Client: The target is a DUF1659 domain-containing protein from Veillonellaceae, possibly just one domain of it, and the binder is a nanobody.

Target sequence: MAEKQVVSGKLQLTVSYTDENNKKKNRELSFAKVKAGATAAGLMTAAQALASLQEDDLEHVKETVQYEITA

Starting nanobody: QVQLQESGGGLVQAGGSLRLSCAASGNIRHIHNMGWYRQAPGKEREFVAGIFDKNFTLYADSVKGRFTISRDNAKNTVYLQMNSLKPEDTAVYYCAVAKVEGRRPTDKGPYWGQGTQVTVSS

Computed backbone of the complex, before any changes:
């Protein structure tokens, strides 16, 4: 019987900030997940908290999940 | 209005372990998002690990598999278990708390501790 097993997960944020020259800049942040099955609401809450801690504005949130297929 | 007290830092040999603690006090009702950042000399502060609503956890790639974040909600305390320490983990480690309730720009926070030094000798 074949199954999907989560091998890895990442949370990727696009955030923005105003640099010292008063120009808007973006940066990409990537974080490793160790727990599978996070809900979209939970991921958004984490992303908002992370952006707030870095004093950045949150632009986009993406989740990447990699599975291994086993028998 | 929220006070954070870190403890558990120190000097350790490479390959060793340390456990950091951060206790939150003050106006701490509804604290759901806690984490650890670190700053090495001459570098920008970087995210290490965070624990969020319903114990969802995130890690920097550089510490995944070696560090474990946990918390005790009854004590409003977050822990960072650091195993297999490397000299590049040497930094001041900061506890942080974010309050995120909706998208209100006027929410208080984030809050930061004063930091605890972790030094890993080779």
């Amino acid at each position: 019987m074949a199954e999907k097993q989560v091998v890895s997960g990442k949370l990727q944020l696009t955030v923005s900030y105003t640099d010292e020259n008063n120009k808007k800049k973006n940066r990409e942040l990537s974080f490793a997940k160790v727990k599978a099955g996070a809900t979209a609401a939970g991921l958004m809450t984490a992303a908002q908290a992370l952006a707030s801690l870095q004093e950045d504005d949150l632009e986009h949130v993406k989740e990447t999940v990699q599975y291994e297929i086993t028998a | 209005q929220v006070q954070l007290q870190e403890s558990g830092g120190g000097l350790v040999q490479a390959g060793g372990s340390l456990r950091l603690s951060c206790a939150a006090s003050g106006n701490i009702r509804h604290i759901h998002n806690m984490g650890w950042y670190r700053q090495a000399p001459g570098k920008e502060r970087e995210f290490v690990a965070g624990i969020f609503d319903k114990n969802f956890t995130l890690y920097a790639d550089s510490v995944k598999g070696r560090f474990t974040i946990s918390r005790d909600n009854a004590k409003n305390t977050v822990y960072l278990q650091m195993n297999s320490l490397k000299p590049e983990d040497t930094a001041v480690y900061y506890c942080a708390v974010a309050k995120v309730e909706g998208r209100r720009p006027t929410d208080k926070g984030p809050y930061w501790g004063q930091g605890t030094q972790v030094t890993v000798s080779s």

Where is the site?

Consultant: It spans a helical stretch including A46, A49, L50 and L53, strand residues L11, F31, A32 and K33, and loop residues V34 and A38. Every structure and binding outcome here is a computed prediction, not a measurement. Numbering is sequential along each chain, with no antibody scheme. Each mutant is compared with the template, the best design so far.

Client: The nanobody's F52, in CDR2, rests on the target's A46, A49 and L50. If we make F52H, do we lose affinity?

Consultant: Yes, predicted affinity falls, and the mutant has no reliable bound pose. Histidine's polar ring probably suits this patch of alanine and leucine poorly.

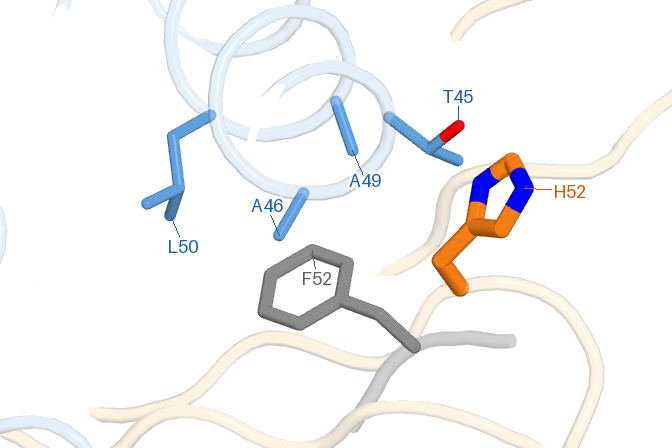
F52H beside target T45, A46, A49 and L50, with the old side chain gray, the new one orange and target residues blue. Throughout, dashed lines are the polar contacts of just the one model drawn; the text goes by what most predictions agree on, which may be fewer bonds.

Client: F52I+P110G changes that phenylalanine and a CDR3 proline touching target L53. Is binding lower or higher?

Consultant: Neither; predicted binding is essentially the same, so the template stays. I52 keeps target A46 and L50, G110 only grazes S52 and L53, and the nanobody's G109 gains a backbone hydrogen bond with S52. Isoleucine may be an adequate nonpolar substitute, though the edits could offset each other.

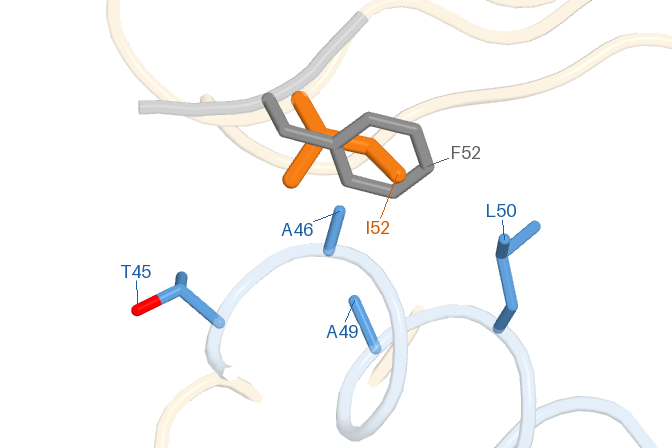
F52I with target T45, A46, A49 and L50.

Client: In CDR3, A98 touches target A49 and L53, and P110 touches L53. Predict the direction in which A98Q+P110W shifts affinity.

Consultant: Neither direction; affinity is likely unchanged, and we keep the template. W110 lies against target A49 and L53 and hydrogen-bonds to S52, but Q98 only brushes A49 and S52. The nanobody's F56 also loses target K33, and its A96 loses L53. Gains and losses may cancel.

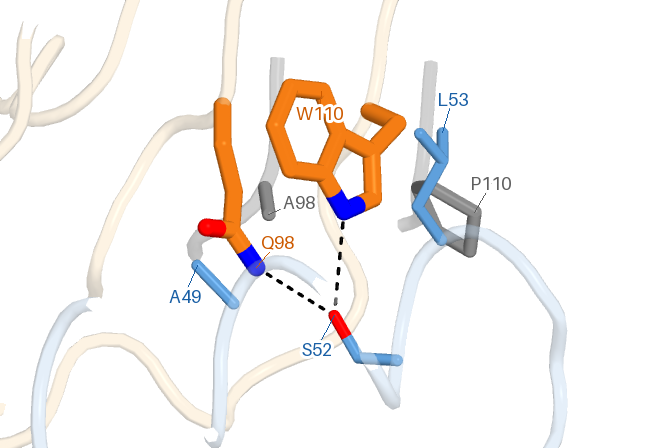
A98Q+P110W with target A49, S52 and L53.

Client: N33, in CDR1, touches target A49. Frankly, is N33L bad news for binding?

Consultant: No, good news: predicted binding rises, and this becomes the template. L33 keeps target A49 and also reaches L50 and L53. Replacing a polar amide with leucine plausibly covers this hydrophobic helix face better.

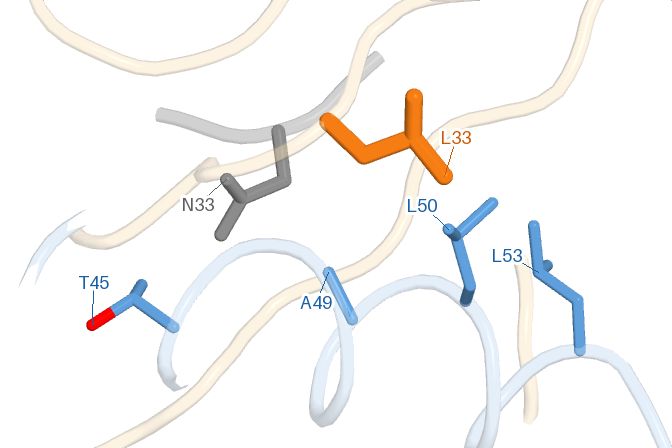
N33L with target T45, A49, L50 and L53.

Client: In CDR3, V100 sits against target Q48 and A49, while K108 has no lasting contact. What happens with V100R+K108L?

Consultant: Modelled binding gets much weaker. Neither new residue holds on to the target, the nanobody's L33 loses A49 and L50, and its A98 loses A49. Packing along the helix seems to loosen, but this pair alone cannot show which edit is responsible.

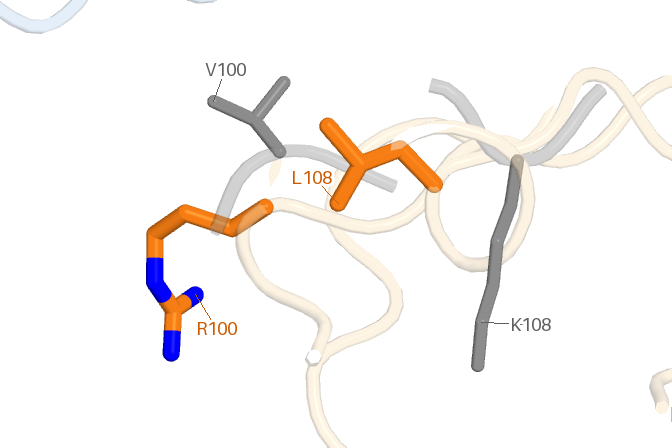
V100R+K108L, with the old binder laid onto the new pose and no target residue close enough to draw.

Client: Y59, in CDR2, makes a backbone hydrogen bond with target A32 and touches V34. Does Y59M cost affinity?

Consultant: Yes, predicted affinity drops. M59 keeps both the bond and the V34 contact, so the contacts don't explain the loss.

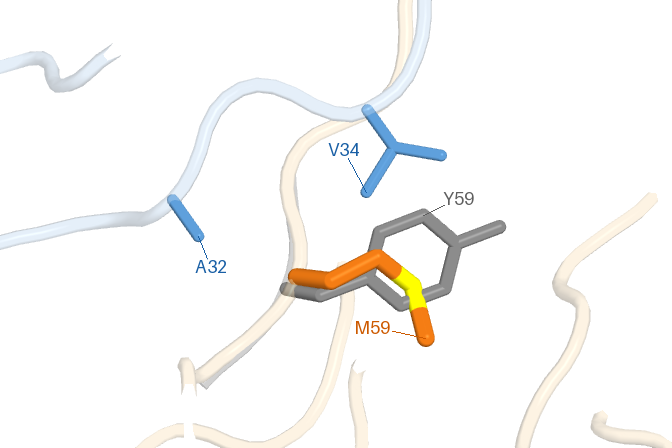
Y59M with target A32 and V34.

Client: Also in CDR2, F56 touches target K33, A38, L43 and A46, and L58 touches L11, F31 and K33. Is binding lower or higher after F56I+L58T?

Consultant: Far lower in the prediction, with no dependable pose. Both replacements are smaller and branch near the backbone, and threonine adds polarity against a largely nonpolar surface. Either could be the trouble.

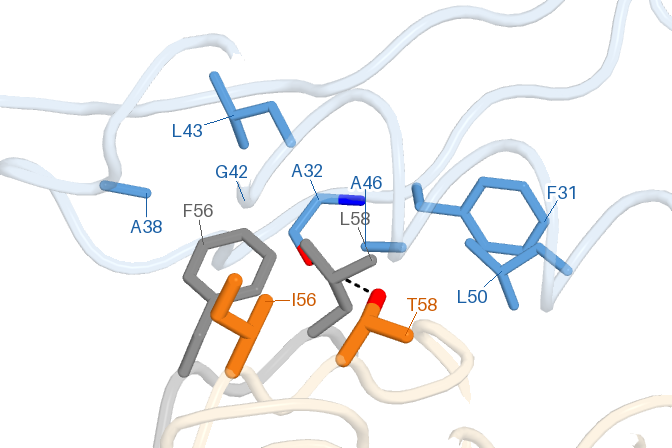
F56I+L58T with target F31, A32, A38, G42, L43, A46 and L50.

Client: The template's F52 contacts target A46 and L50, and its Y59 holds A32 and V34. Which way does F52Y+Y59F shift affinity?

Consultant: Sharply downward, by prediction. Y52 keeps only target A46, and F59 has no stable contact, even through its backbone. The added hydroxyl at 52 may be unwelcome on a nonpolar patch, and the missing one at 59 may matter too; their effects aren't separated.

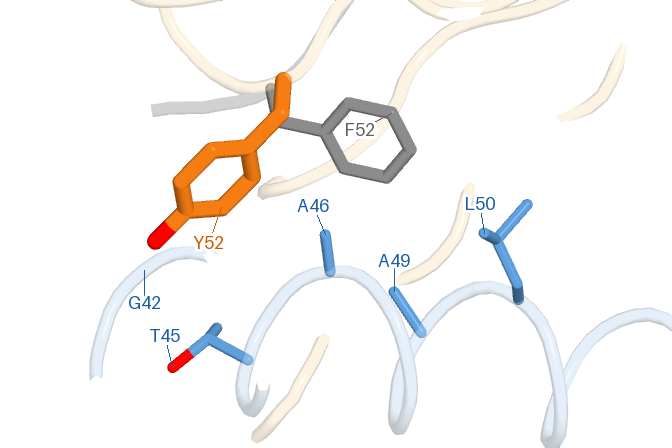
F52Y with target G42, T45, A46, A49 and L50.

Client: A98 lies against target A49 and L53, while R103, also in CDR3, makes no regular contact. Is A98L+R103E bad news?

Consultant: Yes, computed binding suffers badly. L98 touches only target A49, and E103 remains unengaged. The nanobody's L33 loses A49 and L50, and its A96 loses L53. Leucine may crowd its neighbors, although the charge reversal could also contribute.

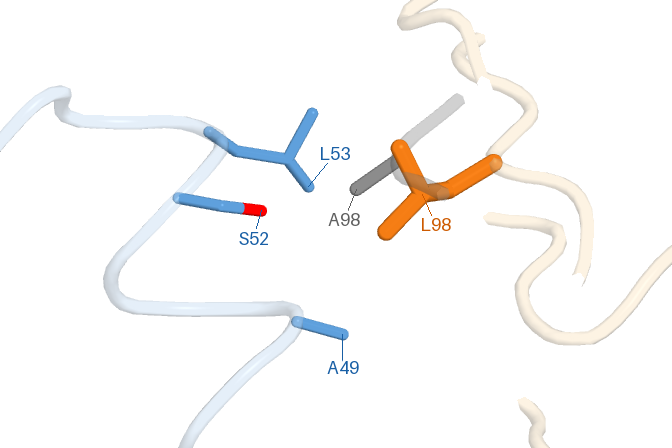
A98L with target A49, S52 and L53.

Client: What happens if we go with V100R alone, replacing the valine on target Q48 and A49?

Consultant: Predicted binding gets weaker, though less severely than with K108L added. R100 finds no stable partner, the nanobody's L33 loses target L50, and its A98 loses A49 and L53. A long, charged side chain apparently cannot replace compact valine, and nearby packing suffers.

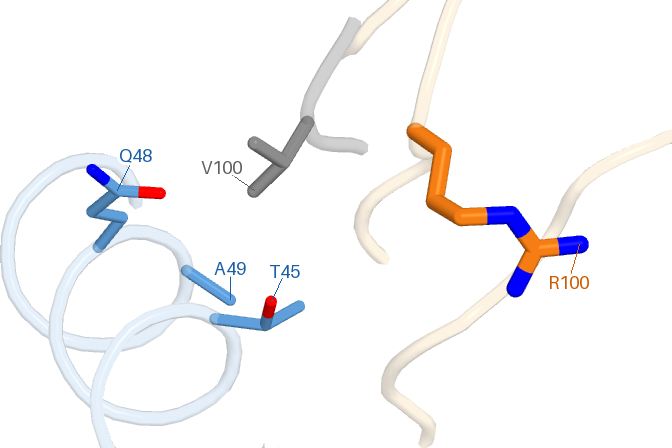
V100R with target T45, Q48 and A49.

Client: L58 rests on target L11, F31 and K33, and Y59 on A32 and V34. If we make L58D+Y59S, do we lose affinity?

Consultant: Yes, predicted affinity falls steeply, and no convincing pose emerges. Burying aspartate against target L11 and F31 would be costly, and serine removes the ring beside V34, so both edits are suspects.

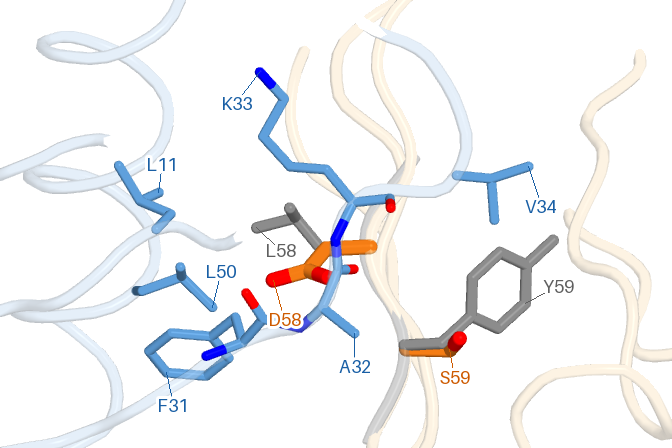
L58D+Y59S, laid onto the earlier design's pose, with target L11, F31, A32, K33, V34 and L50.

Client: Y59I+P105R replaces that same tyrosine and a CDR3 proline touching target Q48. Is binding lower or higher?

Consultant: Lower, as modelled. I59 keeps the backbone bond with target A32 but touches K33 instead of V34, while R105 loses Q48. The shifted packing or the loss of proline's stiffness might account for it.

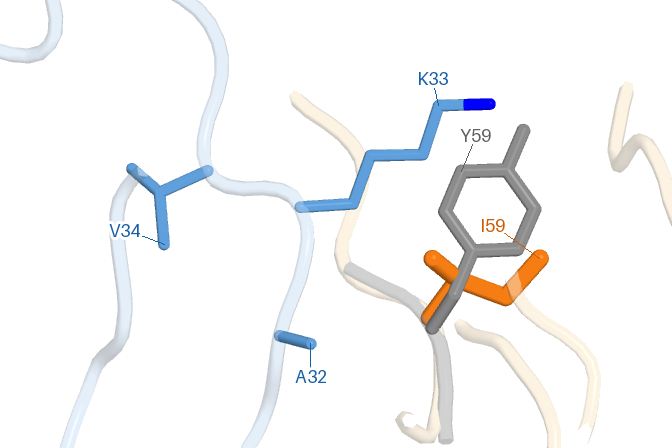
Y59I with target A32, K33 and V34.

Client: H32, in CDR1, touches target T45, and K108 has no persistent contact. Predict the direction for H32T+K108L.

Consultant: Upward; affinity likely rises, and both edits enter the template. T32 touches target T45 and A49, while L108 stays unengaged and the nanobody's L33 loses L50. Compact threonine may fit the helix better, but neither edit is isolated.

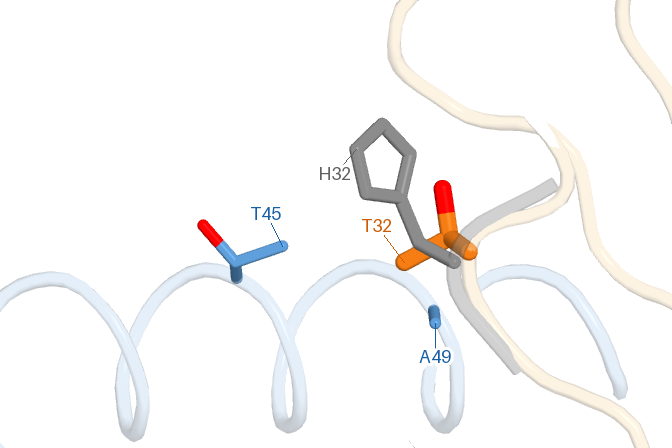
H32T with target T45 and A49.

Client: The nanobody's L33 now touches target A49 and L53, and its L58 touches target L11, F31 and K33. Is L33K+L58F bad news?

Consultant: Yes, expected binding suffers greatly, and the complex has no trustworthy pose. Lysine brings charge to a hydrophobic helix face, and phenylalanine adds bulk by the strands; either might disrupt the fit.

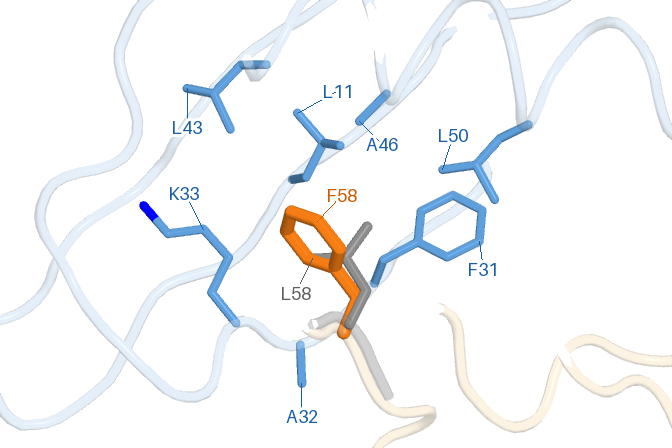
L58F, laid onto the earlier design's pose, with target L11, F31, A32, K33, L43, A46 and L50.

Client: F56 covers target K33, A38, L43 and A46, and P110 touches L53. What happens with F56L+P110G?

Consultant: Predicted binding improves, and both edits join the template. L56 keeps only target K33, and G110 skims L53. Elsewhere, the nanobody's F52 gains target A49, K64 gains V34 and L108 gains Q48, while its T32 loses A49, A96 loses L53 and V100 loses Q48. Smaller residues may let the nanobody settle differently, though these trades don't clearly explain the gain.

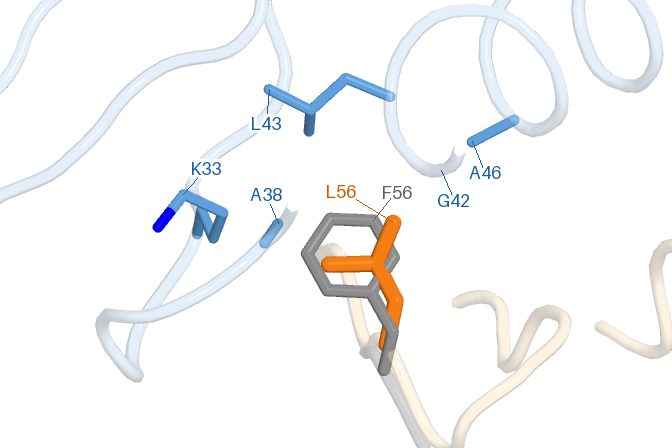
F56L with target K33, A38, G42, L43 and A46.

Client: L58 still touches target L11, F31 and K33, and Y111, in CDR3, just brushes L53. Do we lose affinity with L58F+Y111N?

Consultant: Yes, computed affinity falls. F58 adds target A46 to leucine's contacts, while N111 loses touch. The nanobody's A98 regains L53 and V100 regains Q48, but its K64 loses A32 and V34, and L108 loses Q48. The larger ring may shift the binder, though Y111N could share the blame.

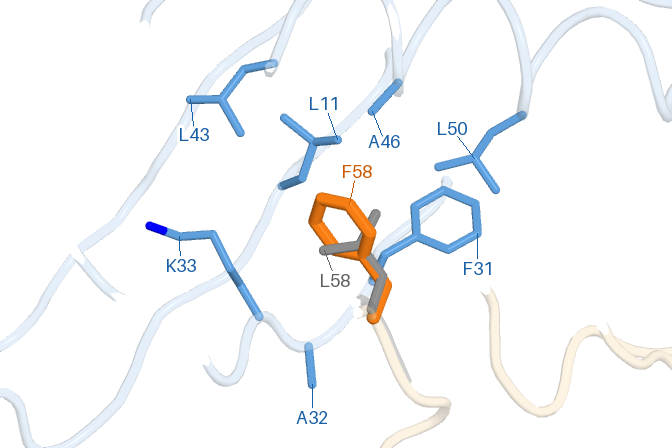
L58F with target L11, F31, A32, K33, L43, A46 and L50.

Client: L58F+G110F replaces that leucine and the glycine skimming target L53. Is binding lower or higher?

Consultant: Much lower, the prediction says. F58 again adds target A46, F110 meets A49, S52 and L53, and L56 gains A38. However, the nanobody's L33 loses L53, and its F52 trades A49 and L50 for G42 and T45. Together, the new rings seem to displace useful helix packing.

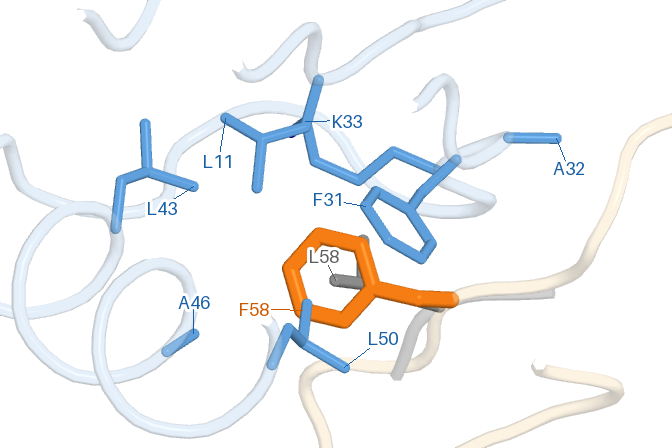
L58F with target L11, F31, A32, K33, L43, A46 and L50.

Client: Which design is best overall?

Consultant: The one carrying H32T+N33L+F56L+K108L+P110G. Its predicted binding is far better than the starting nanobody's, and its interface is modelled with confidence.

Final sequence: QVQLQESGGGLVQAGGSLRLSCAASGNIRHITLMGWYRQAPGKEREFVAGIFDKNLTLYADSVKGRFTISRDNAKNTVYLQMNSLKPEDTAVYYCAVAKVEGRRPTDLGGYWGQGTQVTVSS

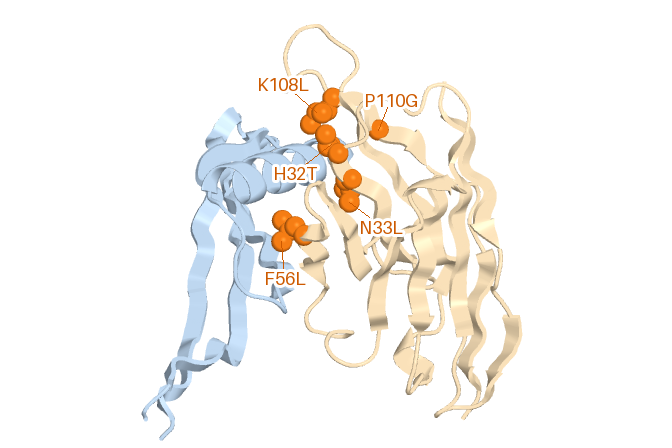
The whole final complex, with the target pale blue, the binder pale orange and side chains that differ from the start as orange spheres.

Client: So what does this target want from a binder?

Consultant: The predictions favor nonpolar cover for the target's helix at A46, A49, L50 and L53. On the nanobody, that means leucine at 33, the only gain traced to a single edit, and phenylalanine at 52, where isoleucine may also serve. Small A98 and framework residues Y37, F47 and W112 support them.

By the target's strands, the predictions favor the nanobody's L58 against L11, F31 and K33, and its Y59 hydrogen-bonded to the A32 backbone and touching V34, with K64 alongside. Every mutant altering 58 or 59 fares worse, though only Y59M stands alone. The nanobody's T32, L56, L108 and G110 are favored in the pairs in which they arrive, and L108 ends up against target Q48 and S52.

They argue against histidine at the nanobody's 52 and arginine at its 100. Paired edits also cast doubt on charge at 33 or 58, tyrosine at 52, leucine at 98 and phenylalanine at 58. A bigger side chain that touches more of the target can still weaken predicted binding, probably by unseating its neighbors.